Designing an antibody Fv against a GST N-terminal domain-containing protein

What does a binder need when its target offers several kinds of chemistry side by side? The site here belongs to a GST N-terminal domain-containing protein. Part of it is greasy, with aromatic rings and prolines that favor nonpolar partners. Beside that lie acidic side chains and polar helix residues, and further along there is an arginine. An antibody Fv has to spread its VH and VL loops over all of this, burying the greasy part without stranding a charge. Everything that follows, structures and outcomes alike, comes from a model's computation; nothing has been measured in an assay.

Residues are numbered sequentially along each chain as shown, not by an antibody numbering scheme.

Target sequence: MSVSSQTTSFSLYHHRSCPFCAYTRSAMKPIDIEVEERDIVRNPAYRSELINGGGRAQVPCLRIESKGKVRWLYESQDIVRYLQRHAAQSADHNQTA

Starting Fv, the first reference: VH: DVQLQESGPGLVKPSQSLSLTCSVTGYSITSLDFWNWIRQFPGNKLEWMGYIIYNGDTIYNPSLKNRVSITRDTSKNQFFLKLNSVTAEDTARYYCTRMTDPLHYWGQGTLVTVSA VL: DIVMTQSQKFMSTSVGDRVSITCKASQNIYFLPAWYQQKPGQSPKLLIYSADRRNTGVPDRFTGSGSGTDFTLTINNMKSEDLADYFCQQRMSMPLTFGAGTKLELK

Predicted complex (target, then binder):
Amino acid sequence: MSVSSQTTSFSLYHHRSCPFCAYTRSAMKPIDIEVEERDIVRNPAYRSELINGGGRAQVPCLRIESKGKVRWLYESQDIVRYLQRHAAQSADHNQTA
Amino acid sequence: DVQLQESGPGLVKPSQSLSLTCSVTGYSITSLDFWNWIRQFPGNKLEWMGYIIYNGDTIYNPSLKNRVSITRDTSKNQFFLKLNSVTAEDTARYYCTRMTDPLHYWGQGTLVTVSA
Amino acid sequence: DIVMTQSQKFMSTSVGDRVSITCKASQNIYFLPAWYQQKPGQSPKLLIYSADRRNTGVPDRFTGSGSGTDFTLTINNMKSEDLADYFCQQRMSMPLTFGAGTKLELK
Repeated sequence: MSVSSQTTSFSLYHHRSCPFCAYTRSAMKPIDIEVEERDIVRNPAYRSELINGGGRAQVPCLRIESKGKVRWLYESQDIVRYLQRHAAQSADHNQTA
Repeated sequence: DVQLQESGPGLVKPSQSLSLTCSVTGYSITSLDFWNWIRQFPGNKLEWMGYIIYNGDTIYNPSLKNRVSITRDTSKNQFFLKLNSVTAEDTARYYCTRMTDPLHYWGQGTLVTVSA
Repeated sequence: DIVMTQSQKFMSTSVGDRVSITCKASQNIYFLPAWYQQKPGQSPKLLIYSADRRNTGVPDRFTGSGSGTDFTLTINNMKSEDLADYFCQQRMSMPLTFGAGTKLELK
């Protein structure tokens, strides 16, 4: 089903020890959305991606790619709310289909 | 208008427990925020003690060596600090705080003196 | 623990001066620290957070800068209401840690 719902892809730029990142990862678990995790300390290329795309090395940051367009969303609460809204919209679409 | 107000005894004897209450108005402590206790020692040094979050999970500063406990009562919109086995080194102004990513809101703080 | 060091405990300054308060982290932190202002008898107030962003109501004479381990809070055109203690804080890793503070005083 990830293939049939894969019009948007999500990547979370994070660091294992960051409290805001840990909070975000925990809050994401009950949300039924696949999010790739990109640890910026373990892989310096992810840190470079975050700076070049998002504008700063702040974590957590969600990279949202849809229809060839990329959005970089900072701040843990905004990330969680965004994913919750997206999951709710996807569930409503599947129910009506 | 969110307000945080600390309350509790201002004087505690050594080896006893320090207990404080944070009363929160204008906002639910079950929100996605971090609900912290932070203390400020004489000489102005600040120490983060720990937080409790929306699902009741807690994280504590390891420097407190399991002496600290943070709990809550969601029906009263309050969260609590307990610090066991206090010494004079625990004398400080204790703040309860609400931290978002990225903002941070502080109560007025309450002075707790540990003295015989 | 990440140690945040503010090497200057006191700084003497005058109204109108440009003031720079420094903070050094014991290891690389991957975004700018938060900066707090505390006036006598008051709670700390957030001034600057991630990527040198000012909190609501903070005058534009306050700016944050730096990278890696070395960070600076700059006050341009110092005013008398800016006399306070200033603290840096890292939010990169638990436990959350603060610098020991820098007190601005009049000459």

In the starting model, VH covers the target's F20, Y23 and the helix around E75 to Q77, while VL covers P19, the stretch from R56 to V59, and the neighborhood of C18. Each mutant below is compared with the reference, meaning the best design so far.

What happens if two VH side chains grow at once, with I53F in the second loop and D101E in the third? This mutant is predicted to be far worse, and the reference stays. In the reference, I53 rests against the target's Y23, while D101 touches F20, E75 and S76 and hydrogen-bonds to S76. For the mutant, the model settles on no reliable placement of either new side chain, so there are no contacts to explain the loss, and nothing says which mutation matters more.

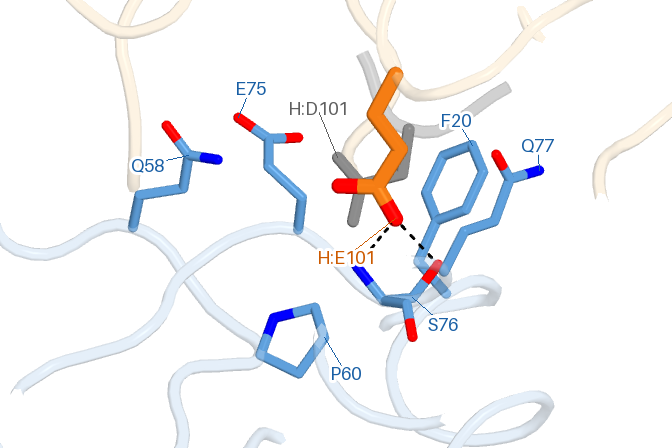
Close-up of VH D101E, with the old side chain in gray, the new one in orange and the target's residues, including E75, S76 and F20, in blue. The close-ups each come from a single predicted structure, whose polar contacts are dashed; the description keeps to bonds found in a majority of the models.

Suppose I53F is paired instead with S93V in the third loop of VL. Does binding change? The mutant is predicted to be harmless but no improvement, ranking about level, so the reference is kept. F53 still lies against the target's Y23, and V93, like S93, only grazes the target near S17. Elsewhere there is a trade: VL gains backbone hydrogen bonds to Q58, V59 and R56, while VH L32 loses its own to Y23 and Q77, and VL M92 loses one with C18. These exchanges may roughly cancel.

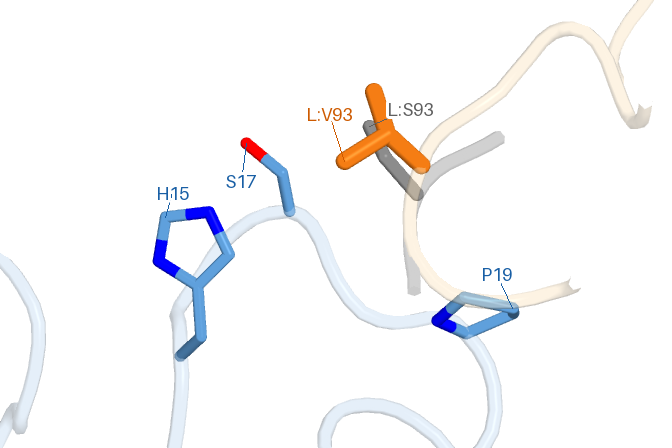
Close-up of VL S93V beside the target's H15, S17 and P19.

Next, the third loop of VH, where P102 sits against the target's E75. What does P102R do? It is predicted to bind better, and this mutant becomes the reference. The proline offers only a nonpolar surface to an acidic neighbor. R102 forms a salt bridge with the target's D78, and VH T100 now touches Q77. A positive charge probably suits this acidic patch, even though VH D101 now lies close to E75, which carries the same charge.

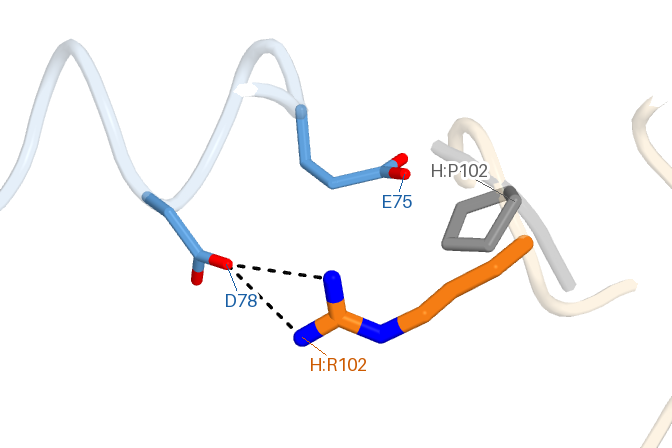
Close-up of VH P102R with the target's E75 and D78.

Can VL give up two large side chains, through F31A in its first loop and R53S in its second? Predicted binding is essentially unchanged, and the reference stays. F31 covers the target's C18, Q58 and V59, whereas A31 merely grazes A57. R53 lies against R56 despite their matching positive charges, and S53 hardly reaches it. Perhaps losing the aromatic surface is offset by easing that repulsion, but the pair cannot show it.

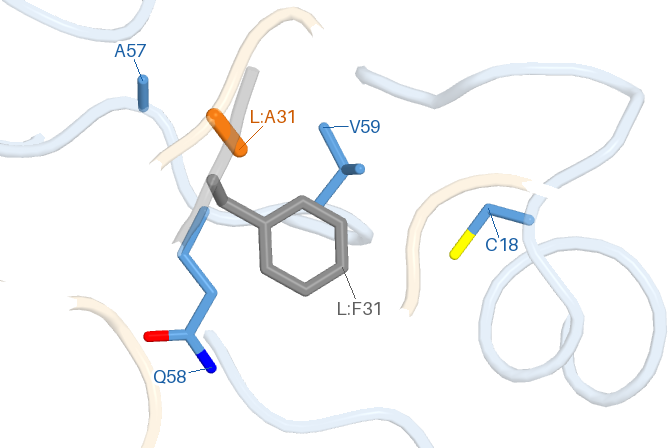
Close-up of VL F31A near the target's C18, A57, Q58 and V59.

Now three mutations together: D101E in VH, with S50T and R91L in VL. Where does this mutant rank? It ranks better in the prediction and becomes the reference. E101 keeps the contacts with the target's F20, E75 and S76, including hydrogen bonds to the side chain and backbone of S76. T50 touches Q58 and makes a backbone hydrogen bond to R56, where S50 had hydrogen-bonded to Q58. L91 rests against F20, as R91 did, but without a charge to bury, which plausibly suits an aromatic neighbor. The three arrive together, so none can claim the gain alone.

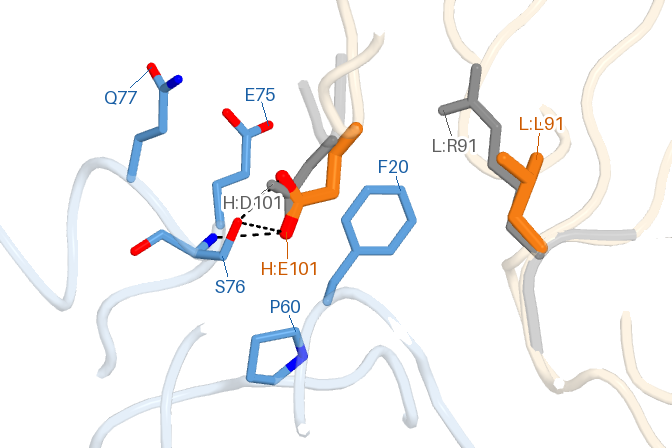
Close-up of VH D101E and VL R91L with the target's F20, E75, S76 and Q77.

VH M99, in the third loop, lies against the target's F20. Would another nonpolar side chain, M99L, serve as well? The mutant is predicted to be a weaker binder, and the reference stays. L99 only just reaches F20. VH L32 also loses its packing and its backbone hydrogen bond to Y23, and the salt bridge from VH R102 to D78 disappears. Leucine is nonpolar too, so greasiness alone doesn't settle the matter; the shorter side chain may simply fill this spot less well.

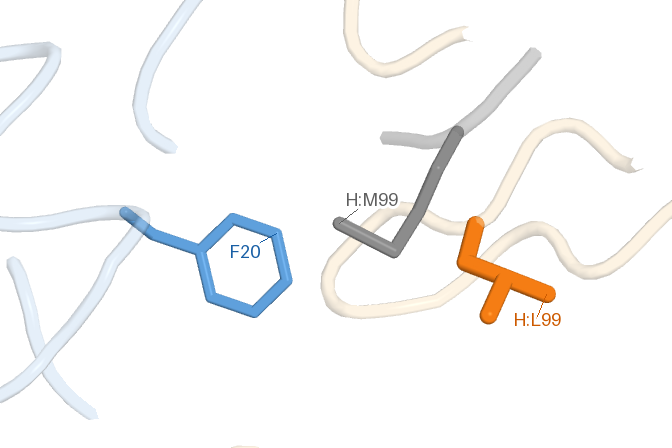
Close-up of VH M99L facing the target's F20.

What if M99L is joined by L32Y in the first loop of VH and M92I in the third loop of VL? This mutant is predicted to be far worse, so the reference is unchanged. In the reference, L32 sits on the target's Y23 and Q77 and makes backbone hydrogen bonds to both, while M92 touches H15 and V59 and shares a backbone hydrogen bond with C18. The model gives no dependable position for the three new side chains. M99L is already predicted to be harmful alone, but the shares of the other two remain unknown.

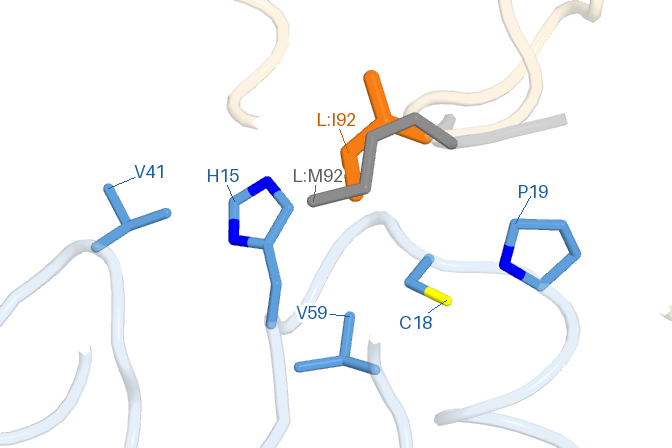
Close-up of VL M92I among the target's H15, C18, P19, V41 and V59.

Two residues in the third loop of VL, M94 and L96, both face the target's P19. What follows from M94L with L96F? The mutant is expected to be a much stronger binder and becomes the reference. Both new side chains still rest against P19, so nonpolar shape against nonpolar shape is preserved. Around them, VL Y30 gains H15 and gives up V41, VL M92 gains packing on C18 but loses V59, and backbone hydrogen bonds to S17 and C18 are lost. This mixed list doesn't account for so large a gain, nor does it divide the credit between the two.

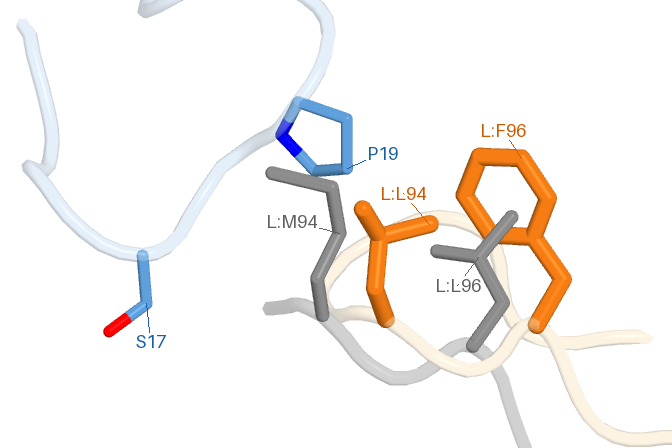
Close-up of VL M94L and L96F with the target's S17 and P19.

With that new reference, how does F31A fare by itself in the first loop of VL? It is predicted to be harmful, and the reference remains. F31 now covers the target's R56, A57 and Q58, and A31 holds no lasting contact at all. VL R53 moves onto R56, while VH T100 loses Q77 and VL Y30 loses H15. The likely reason is the loss of a broad aromatic surface that a methyl group cannot replace.

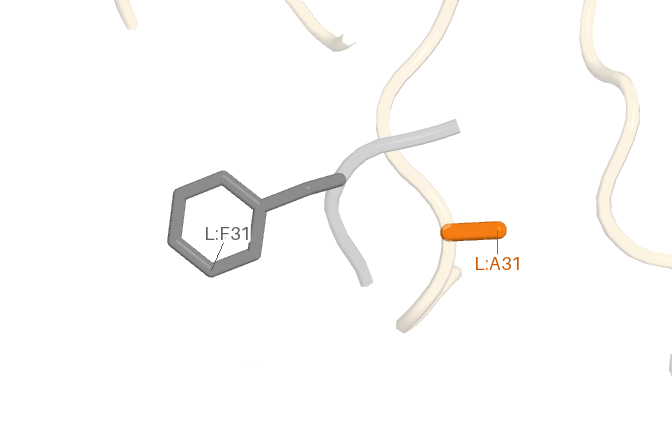
Close-up of VL F31A, with the old binder laid onto the new pose and no target residue close enough to be drawn.

Can VL trade a charge for a ring with D52Y in its second loop, while M92Q makes its third loop more polar? Predicted binding is much weaker, and the reference stays. D52 forms a salt bridge with the target's R56, and Y52 finds no steady partner. M92 touches H15 and C18, but Q92 keeps only H15. VL Y30 also lets go of H15, I40 and A57. Losing the negative charge opposite R56 is a plausible part of the cost, though the two mutations aren't separated.

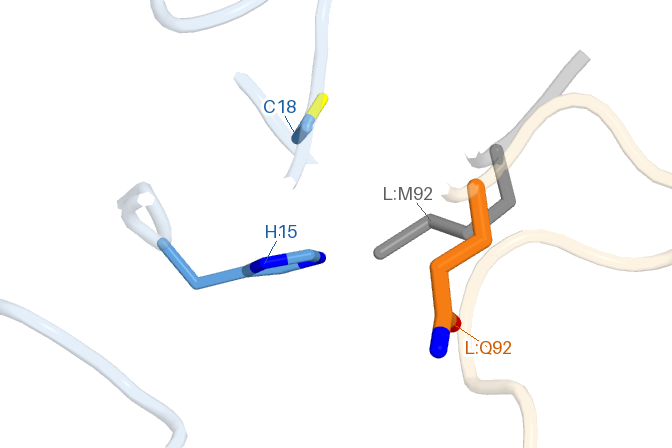
Close-up of VL M92Q with the target's H15 and C18.

What of T100L in VH together with F31N and T50Y in VL? This mutant ranks far worse in the prediction, leaving the reference in place. L100 still touches the target's Q77, just as T100 does. N31 abandons R56, A57 and Q58 for V59, and Y50 keeps Q58 but loses the backbone hydrogen bond to R56. Asparagine is smaller and more polar than phenylalanine, which may weaken this corner, but with three mutations no single culprit can be named.

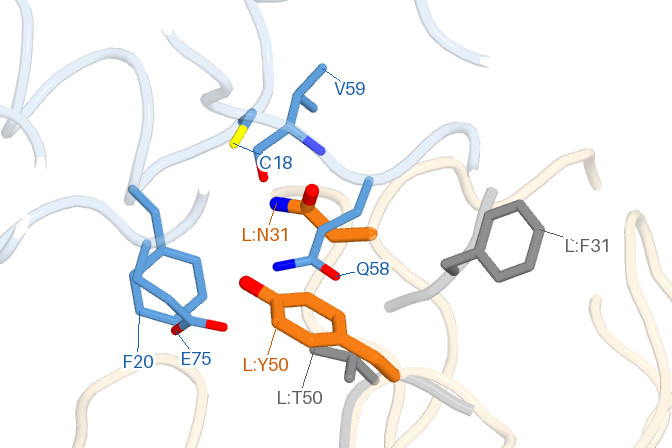
Close-up of VL F31N and T50Y, with the old binder laid onto the new pose, near the target's C18, F20, Q58, V59 and E75.

VH D57 sits in the second loop and makes no steady contact with the target. Is it therefore free to change to alanine, D57A? The mutant is predicted to bind worse, and the reference is retained. A57 has no steady contact either. The one listed change is that VH R102 now lies near the target's R81, a like charge, and whether that is the reason is unclear. Distance from the target is evidently no promise that a residue can be swapped freely.

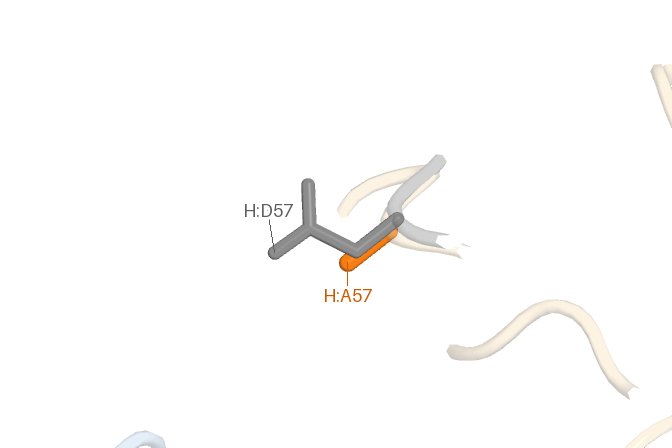
Close-up of VH D57A, with no target residue close enough to be drawn.

Would E101D in VH and F31G in VL be tolerated as a pair? They are predicted to be strongly harmful together, so the reference holds. D101 shows the same contacts as E101, with F20, E75 and S76 of the target and both hydrogen bonds to S76. G31, by contrast, has no side chain to cover R56, A57 and Q58. VH F34 loses P19, and VL Y30 loses H15 and A57. The contacts point toward the missing ring, without clearing E101D.

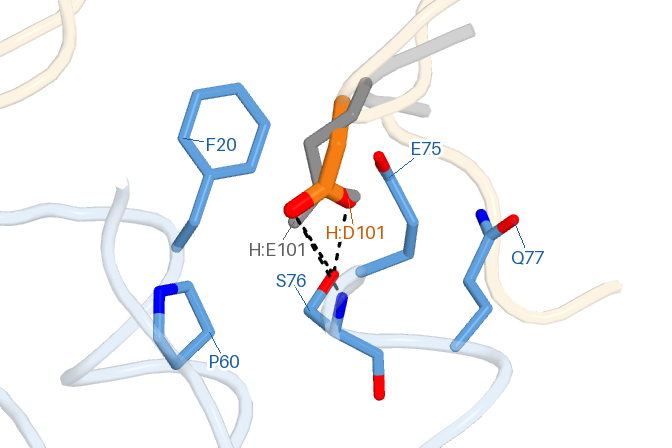
Close-up of VH E101D with the target's F20, E75, S76 and Q77.

In the second loop of VH, Y54 lies against the target's Y23 and A27. What happens with Y54L, accompanied by S93D in VL? The mutant is predicted to be a weaker binder, and the reference stays. L54 only skims Y23, while position 93 grazes S17 and P19 before and after. The lost tyrosine surface may explain the drop, but a new negative charge in VL arrives with it.

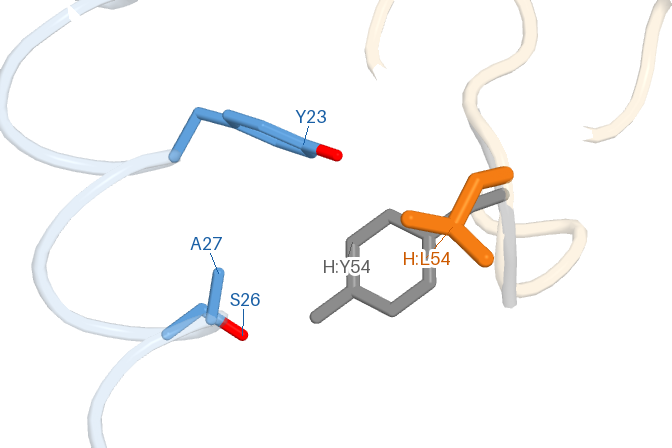
Close-up of VH Y54L with the target's Y23, S26 and A27.

How much greasy character does the first loop of VH need? Take F34N alone: it is expected to bind less well, and the reference is kept. F34 spans the target's P19, F20 and Y23, and N34 retains only Y23. A small polar side chain is probably a poor replacement for a ring among such nonpolar neighbors.

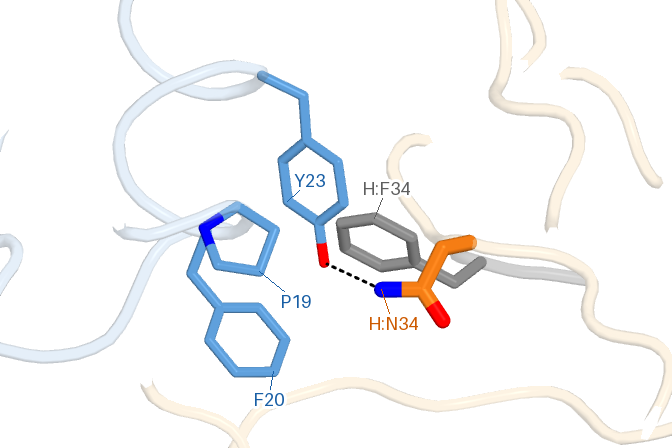
Close-up of VH F34N with the target's P19, F20 and Y23.

Finally, can VL take Y30R in its first loop along with L91N in its third? Predicted binding is far weaker, and the reference is unchanged. Y30 rests against the target's H15, I40 and A57, whereas R30 skims R47, another positive charge. N91 still touches F20, but with a polar group. VL T50 also loses R56 and Q58. Both swaps put polarity where the reference has nonpolar surface, though their effects can't be told apart.

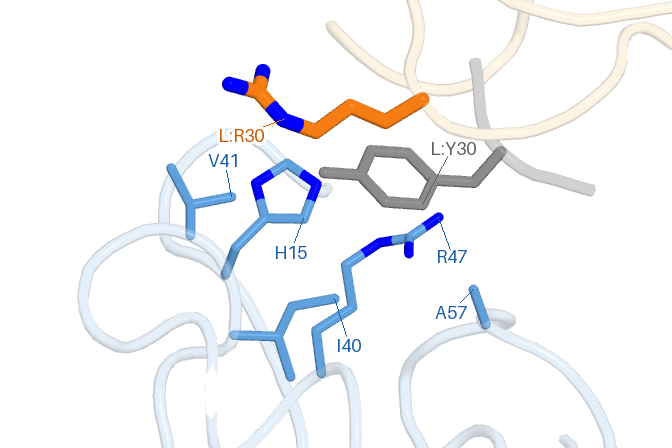
Close-up of VL Y30R with the target's H15, I40, V41, R47 and A57.

So which design stands at the end? It is the reference carrying P102R and D101E in VH, and S50T, R91L, M94L and L96F in VL. It is predicted to bind far better than the start; whether it binds in reality is unknown.

Final Fv: VH: DVQLQESGPGLVKPSQSLSLTCSVTGYSITSLDFWNWIRQFPGNKLEWMGYIIYNGDTIYNPSLKNRVSITRDTSKNQFFLKLNSVTAEDTARYYCTRMTERLHYWGQGTLVTVSA VL: DIVMTQSQKFMSTSVGDRVSITCKASQNIYFLPAWYQQKPGQSPKLLIYTADRRNTGVPDRFTGSGSGTDFTLTINNMKSEDLADYFCQQLMSLPFTFGAGTKLELK

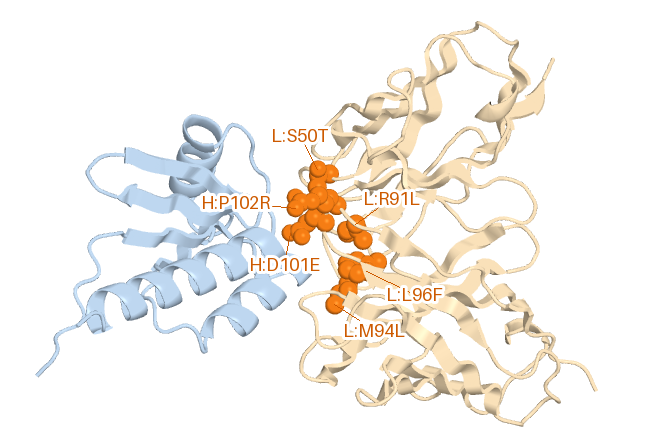
The whole final complex, with the target in pale blue, the binder in pale orange and the side chains that differ from the start as orange spheres.

What, then, does this target want from a binder? The predictions favor nonpolar side chains over the target's P19, F20 and Y23. VH F34 and M99 have the clearest support, since F34N and M99L each look harmful alone. VL L94 and F96 suit P19 as a pair, and L91 suits F20, though it was only ever changed in company. VH Y54 seems worth keeping as an aromatic over Y23 and A27, with the same caution.

Along the acidic edge, the predictions favor a positive charge at VH 102, facing E75 and D78; P102R helps by itself. Next to it, VH 101 wants an acid that can hydrogen-bond to S76. Aspartate and glutamate both manage this, and their ranking was never isolated.

On the VL side, a ring at position 31 is favored over R56 to Q58. F31A alone is harmful in the later reference, although with R53S it made little difference earlier. Tyrosine at VL 30 and a negative charge at VL 52, opposite R56, also look valuable, but their replacements were tested only in combination.

What is best avoided? Small or polar replacements at the greasy contacts, positive charge near R47, and the assumption that a residue without contacts, such as VH D57, is free to change. Caution also applies to several swaps made at once: when such a mutant fails, it rarely says why.